# Mutating a minibinder against Sen15

The surface this binder covers is built around the exposed edge of a β-sheet. A patch of hydrophobic side chains lies beside that edge, with a helix on one flank and a polar loop on the other. It belongs to a tRNA-splicing endonuclease subunit Sen15 domain-containing protein from Dacini fruit flies.

Target sequence: MNFVGTLRDFQVLGSKDQVKCALGARVFLDLQCDRRITNLEKCYNSDLNLVYLQGQRDDAFVAFIPVLSSQPLNLLDIENIQKCLTKCTCFTLAVCDTSSNILYYQMSSGVIKKPSCCAK

Starting minibinder, 82 residues: HLSEEERIKRFKEFLKEHILKLFPPTERNKIEEIKASKEEKIYYKTLKLKYINKNGNIVELTLTLEVTEEKFEKLEKEYEKQ

All the structures and changes in binding here come from computation, not measurement.

In the starting model, the binder's third strand runs along the sheet edge, where its I58, E60, T62 and T64 form backbone hydrogen bonds with target I112, G110, S108 and Q106. Binder I19, L63 and L65 gather around target Y105, and the binder's fourth helix meets the polar loop at target D97 and N101. Both chains have an L75, so watch which is meant.

Each trial mutates the running best, initially the starting design, and is judged against it.

## Trial 1: E60N

Binder E60, in the third strand, pairs its backbone with target G110 and rests against target I112. Shortening it to asparagine is predicted to be neutral, so the starting design stays.

The I112 contact disappears while the backbone bond survives. This suggests that strand pairing matters more here than the side chain's reach or charge.

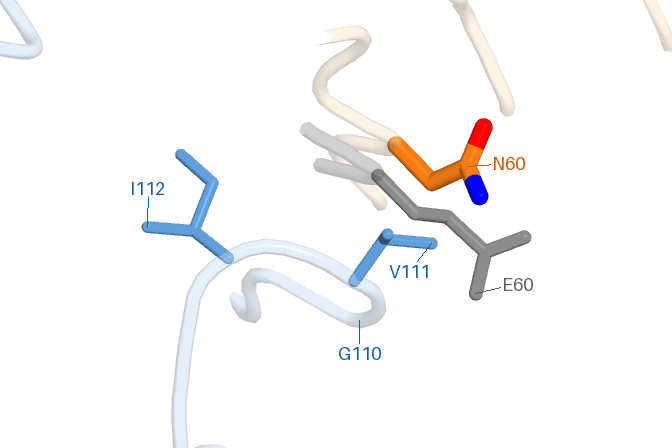
E60N near target G110, V111 and I112, with the old side chain gray, the new one orange and target residues blue. Throughout, dashed lines are the polar contacts of just the one model drawn; the text goes by what most predictions agree on, which may be fewer bonds.

## Trial 2: L61Y

Next along the strand, binder L61 only grazes target L75, M107, S108 and S109. With tyrosine in its place, computed binding holds steady, and the mutation is not kept.

The ring reaches target I78, Q82, M107 and G110, and hydrogen-bonds to Q82, while binder L49 loses touch with target L75. The added contacts may merely offset the cost of fitting a larger residue.

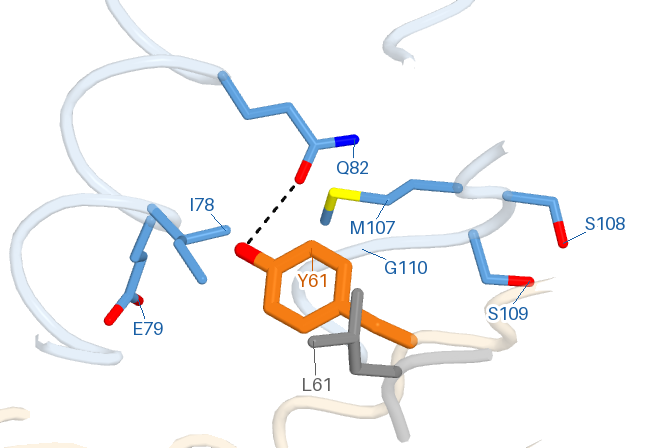
L61Y among target I78, Q82, M107 and G110.

## Trial 3: T64N

Asparagine replaces binder T64, a third-strand residue whose backbone pairs with target Q106. The swap is predicted to be harmless, but does not displace the running best.

N64 makes the same bond, which uses main-chain atoms and probably has no special need for threonine.

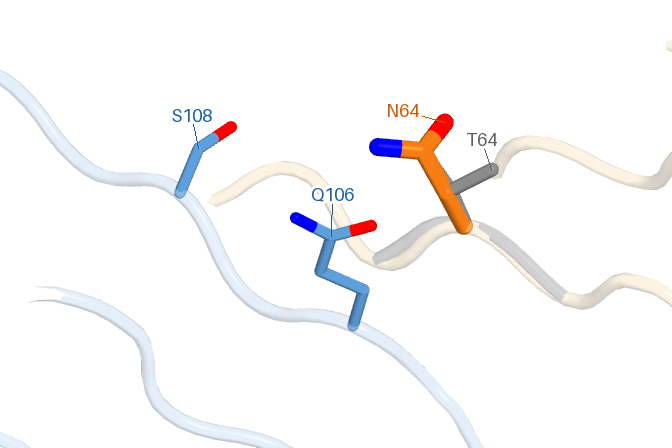
T64N beside target Q106 and S108.

## Trial 4: E78Q

On the binder's fourth helix, E78 hydrogen-bonds to target N101. Glutamine offers a similar shape without the charge. There is no predicted gain or loss, and E78 stays.

Q78 still bonds to N101. An uncharged asparagine can partner either an acid or an amide, which likely explains the tolerance.

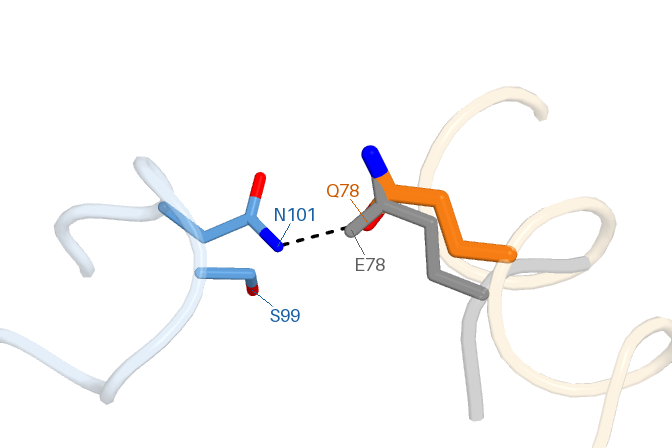
E78Q next to target S99 and N101.

## Trial 5: L15I

Binder L15 sits in a loop ahead of the second helix and brushes target L103. It becomes its isomer, isoleucine. Computed binding goes down, so leucine is retained.

I15 leans on target Y105, and elsewhere binder Y79 loses its hydrogen bond to target D97. Isoleucine branches closer to the backbone than leucine does, which may disturb how the binder's helices settle on the target.

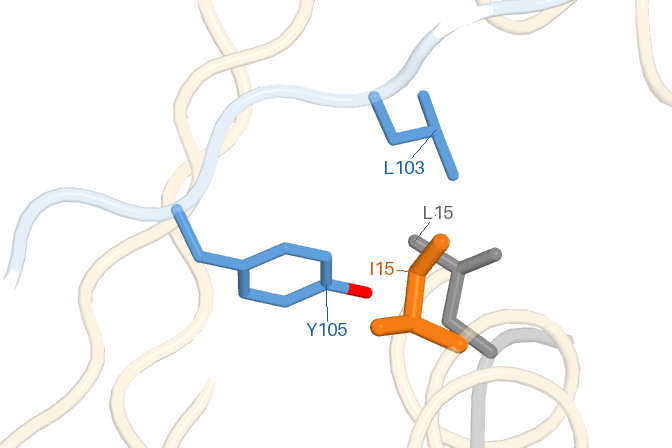
L15I with target L103 and Y105.

## Trial 6: E27F and L75T

Binder E27, in the third helix, lightly touches target L75 and becomes phenylalanine. Binder L75, in the fourth helix, lies against target N101 and becomes threonine. The pair is predicted to be harmful and is dropped.

F27 packs against target L75, but T75 hardly reaches target N101 and L103. Binder K74 gains a hydrogen bond to target S100, while binder Y79 loses its bond to D97. A smaller residue may seat the fourth helix less well, though neither mutation is tested alone.

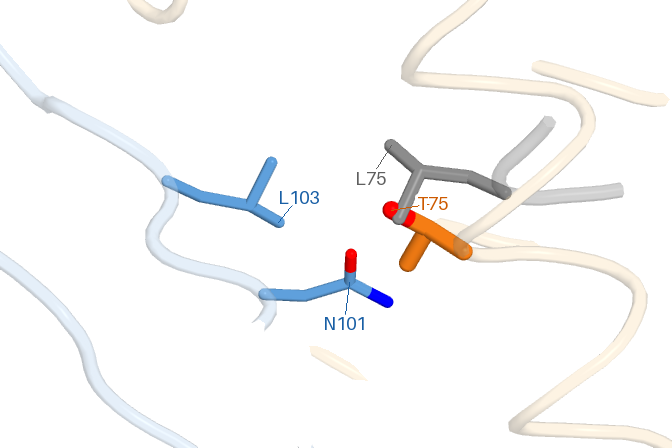
Binder L75T near target N101 and L103.

## Trial 7: N57Y and L61H

Both mutations fall in the binder's third strand, where N57 contacts target V111 and L61 skims target L75 and M107 through S109. Tyrosine at 57 with histidine at 61 leaves computed binding about level, and neither is adopted.

Y57 lies against target K113 and K114, and H61 meets target I78. Binder Y51 gains contacts with target E79 as binder N53 and L49 lose packing. The interface seems to trade contacts of similar worth.

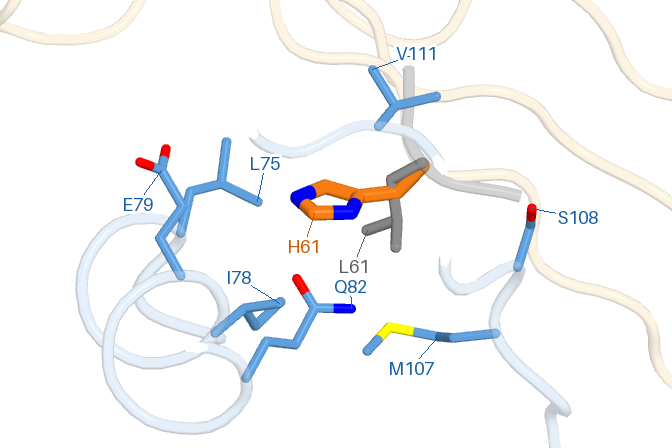
L61H among target L75, I78, E79 and M107.

## Trial 8: F23W

From the loop after the binder's second helix, F23 presses against target L73 and L75. Enlarging it to tryptophan brings a predicted loss, so phenylalanine remains.

W23 keeps both contacts and adds target L93, while binder N29 replaces binder L49 against target L75. The bigger ring may crowd its neighbors, costing more than its extra reach earns.

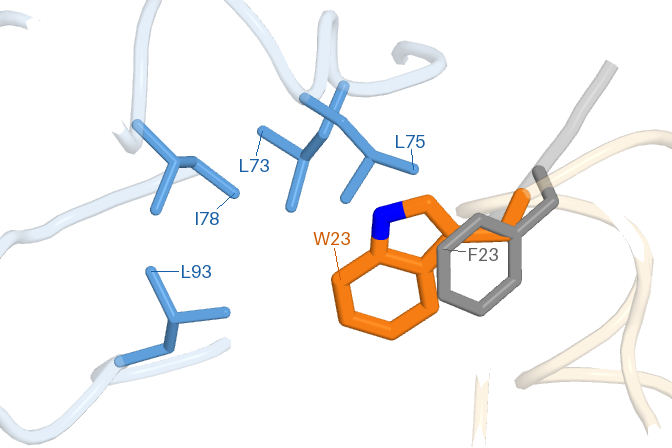
F23W with target L73, L75, I78 and L93.

## Trial 9: N53D and L61Y

Binder N53, in the second strand, touches and hydrogen-bonds to target E79. It becomes aspartate, while binder L61, loosely set near target M107, again becomes tyrosine. The combination is predicted to be deleterious and is discarded.

Y61 bonds to target Q82 as before, but D53 has no lasting target contact, and binder I58 loses its pairing with target I112. Since L61Y alone is neutral, N53D is the likely cause, plausibly because its negative charge repels E79.

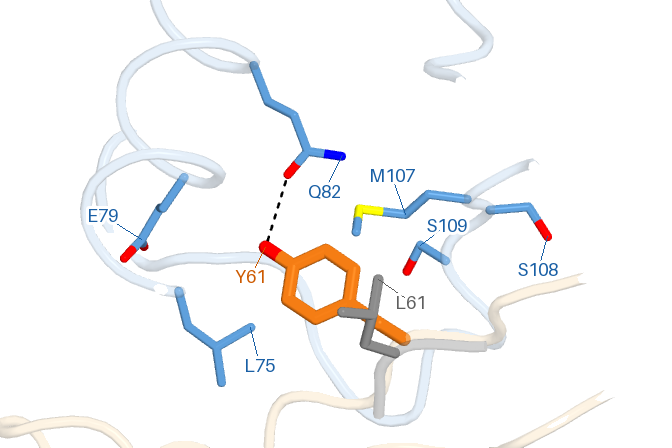
L61Y near target E79, Q82 and M107.

## Trial 10: E60I and L75K

Isoleucine replaces binder E60, which contacts target G110 and I112, and lysine replaces binder L75, which rests on target N101. Together they send computed binding down, and the running best is unchanged.

I60 preserves the strand contacts. K75 forms a salt bridge with target D97 and a hydrogen bond with S99, but binder E78 and Y79 lose their bonds to that same loop. Lysine may be disrupting a better arrangement, although its effect is not separated from that of E60I.

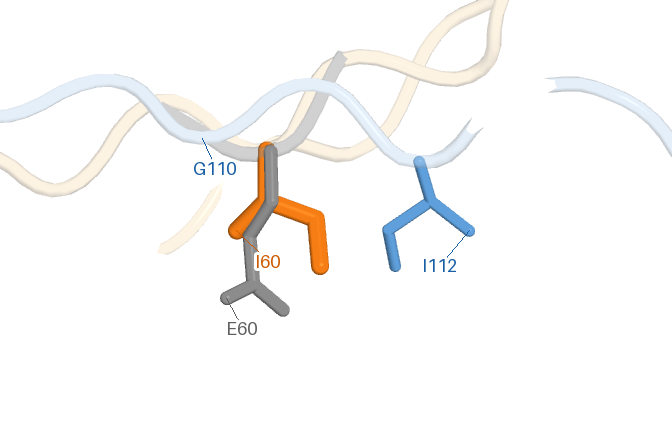
E60I beside target G110 and I112.

## Trial 11: K21A

Binder K21, on the second helix, makes only glancing contact with target S69 and P72. Trimming it to alanine is predicted to be beneficial, and K21A joins the running best.

A21 is just as loosely engaged, though neighboring binder L22 now settles against S69. Alanine favors helices and may steady this segment, but the contacts alone explain little.

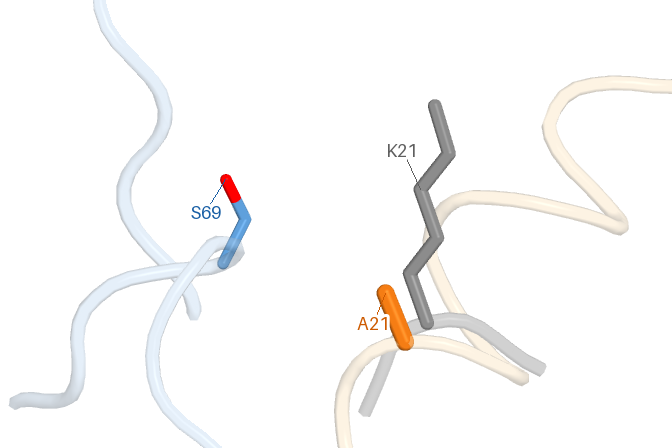
K21A near target S69.

## Trial 12: E33S and T64N

Binder E33, in the first strand, has no persistent target contact and becomes serine. T64N returns alongside it, opposite target Q106. Computed binding is essentially unchanged, so the running best carries only K21A.

S33 also stays clear of the target, and N64 keeps the backbone pairing. Binder L49 slips off target L75 at no evident cost. Neither original side chain appears essential.

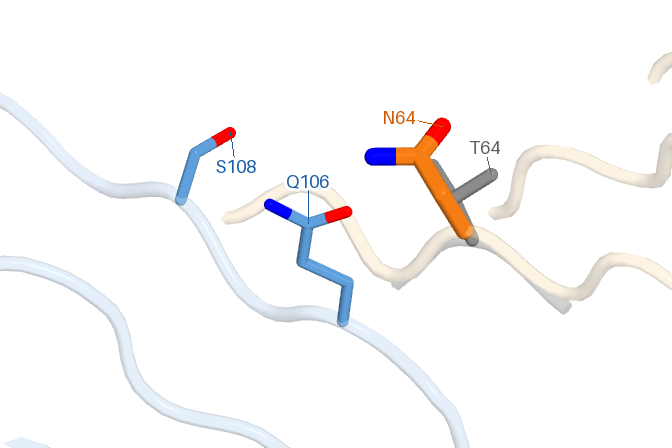
T64N alongside target Q106 and S108.

## Trial 13: H18Q and P24T

Binder H18, on the second helix, contacts target L103 and Y105 in the starting model, but in the running best it just brushes S69. Binder P24, in the following loop, rests on target P72. Changing them to glutamine and threonine gives a predicted gain, and both are carried forward with K21A.

Q18 packs against S69, T24 makes no steady contact, and binder L22 leaves target V95. Flexible glutamine may suit the polar serine, or removing proline may relax the loop. Either mutation, or both, could be responsible.

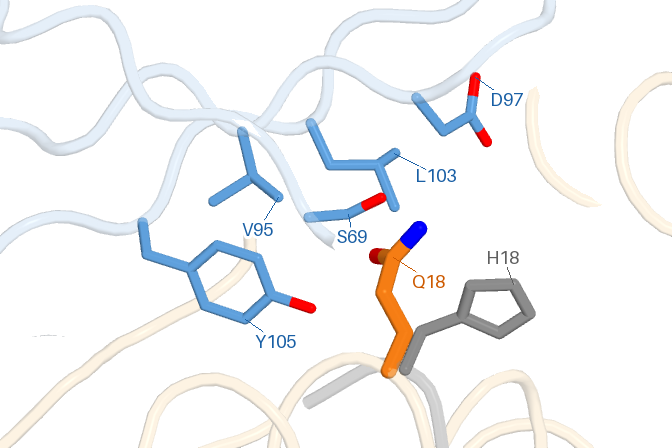
H18Q with target S69, V95, L103 and Y105.

## Trial 14: L15V

Binder L15, still in faint contact with target L103 from its loop, now becomes valine. Computed binding goes down sharply, and the mutation is rejected.

V15 scarcely reaches target Y105, while binder L22 and F23 gain contacts with target V95 and L73. These shifts do not explain so large a loss. Valine branches near the backbone like isoleucine and is smaller too, so leucine's shape may support the binder's own packing.

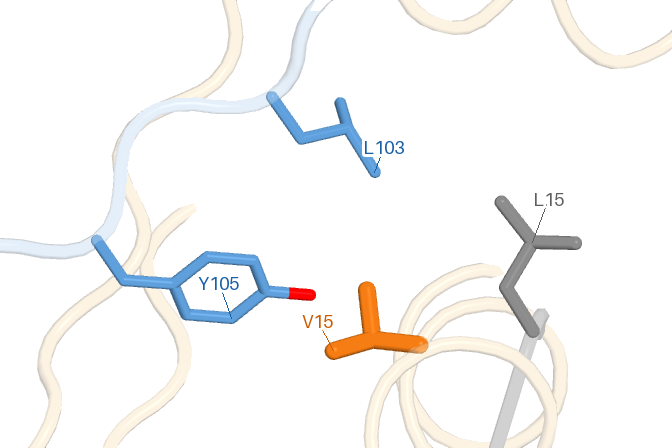
L15V near target L103 and Y105.

## Trial 15: T64N and L75I

Binder T64, paired with target Q106, becomes asparagine, and binder L75, against target N101, becomes isoleucine. The result is a predicted loss, so neither is kept.

Both residues retain their partners, leaving no obvious cause among the contacts. Because T64N is neutral in earlier trials, suspicion falls on L75I. Isoleucine may fit this helical site less well than leucine, as may threonine and lysine.

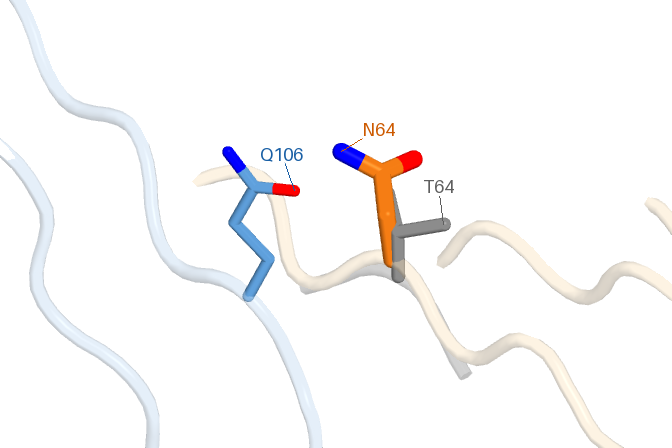
T64N opposite target Q106.

## Trial 16: E60Y

An aromatic ring replaces the acid at binder E60, which pairs with target G110 and touches I112. The mutation is predicted to be neutral, and the running best stands.

Y60 keeps both interactions, and binder L22 regains target V95. As with asparagine, the backbone bond seems to be what counts here.

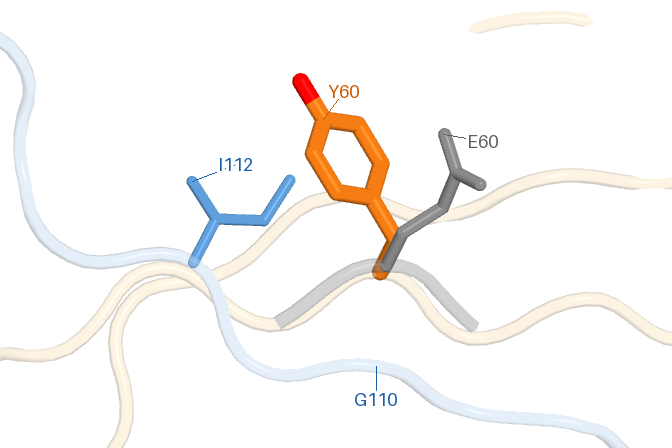
E60Y next to target G110 and I112.

## Trial 17: K54R and L61R

Binder K54, in the loop before the third strand, lies against target L76, while binder L61 grazes target L75 and M107 through S109. Turning both into arginine is predicted to be harmful, and the pair is set aside.

R54 adds a hydrogen bond to the backbone of L76, and R61 bonds to target Q82 and the backbone of S108. Meanwhile, binder I58 switches its pairing from target I112 to K113, and binder N57 moves from target V111 to I112. That slip may outweigh the new bonds, though it cannot be assigned to either arginine.

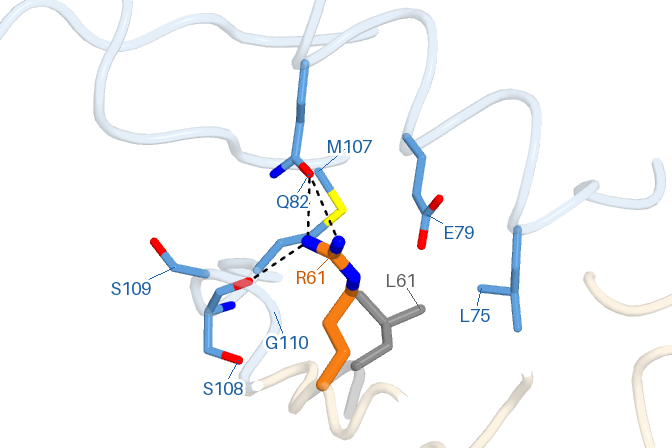
L61R among target E79, Q82, M107 and S108.

## The best design: H18Q, K21A and P24T

Final sequence: HLSEEERIKRFKEFLKEQILALFTPTERNKIEEIKASKEEKIYYKTLKLKYINKNGNIVELTLTLEVTEEKFEKLEKEYEKQ

This design shows a large predicted gain over the start, and its interface is modelled with confidence. All three mutations lie in or just after the second helix.

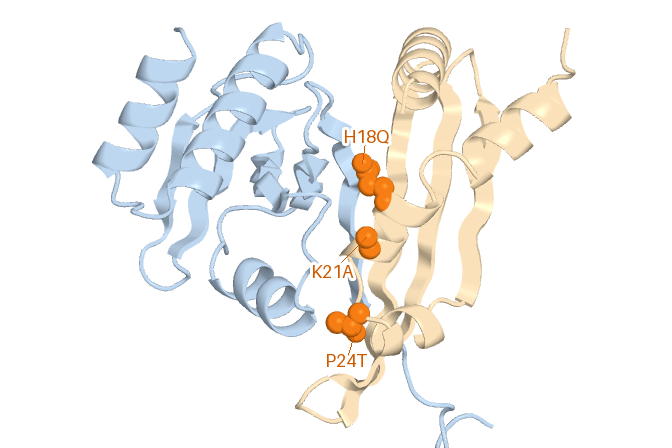
The whole final complex, with the target pale blue, the binder pale orange and the side chains of H18Q, K21A and P24T as orange spheres.

## What this target wants

The predictions favor a binder strand that pairs with target Q106, S108, G110 and I112. Side chains at binder 60 and 64 can vary while that pairing holds. Beside it, the best model keeps hydrophobic I19, L63 and L65 around target Y105, binder L22 on target L73, and a salt bridge from binder E66 to target R36, though no trial mutates these residues.

At the target's polar loop, the predictions favor leucine at binder 75, an acid or amide at 78 to bond with N101, and an intact bond from binder Y79 to D97. Near target S69 and P72, they favor alanine at binder 21, with glutamine at 18 and threonine at 24 taken together.

They disfavor β-branched replacements for binder L15, tryptophan at 23, an acid at 53 facing target E79, and paired arginines at 54 and 61. Several of these add contacts and still lower computed binding, so a new interaction is best weighed against the packing and strand pairing it displaces.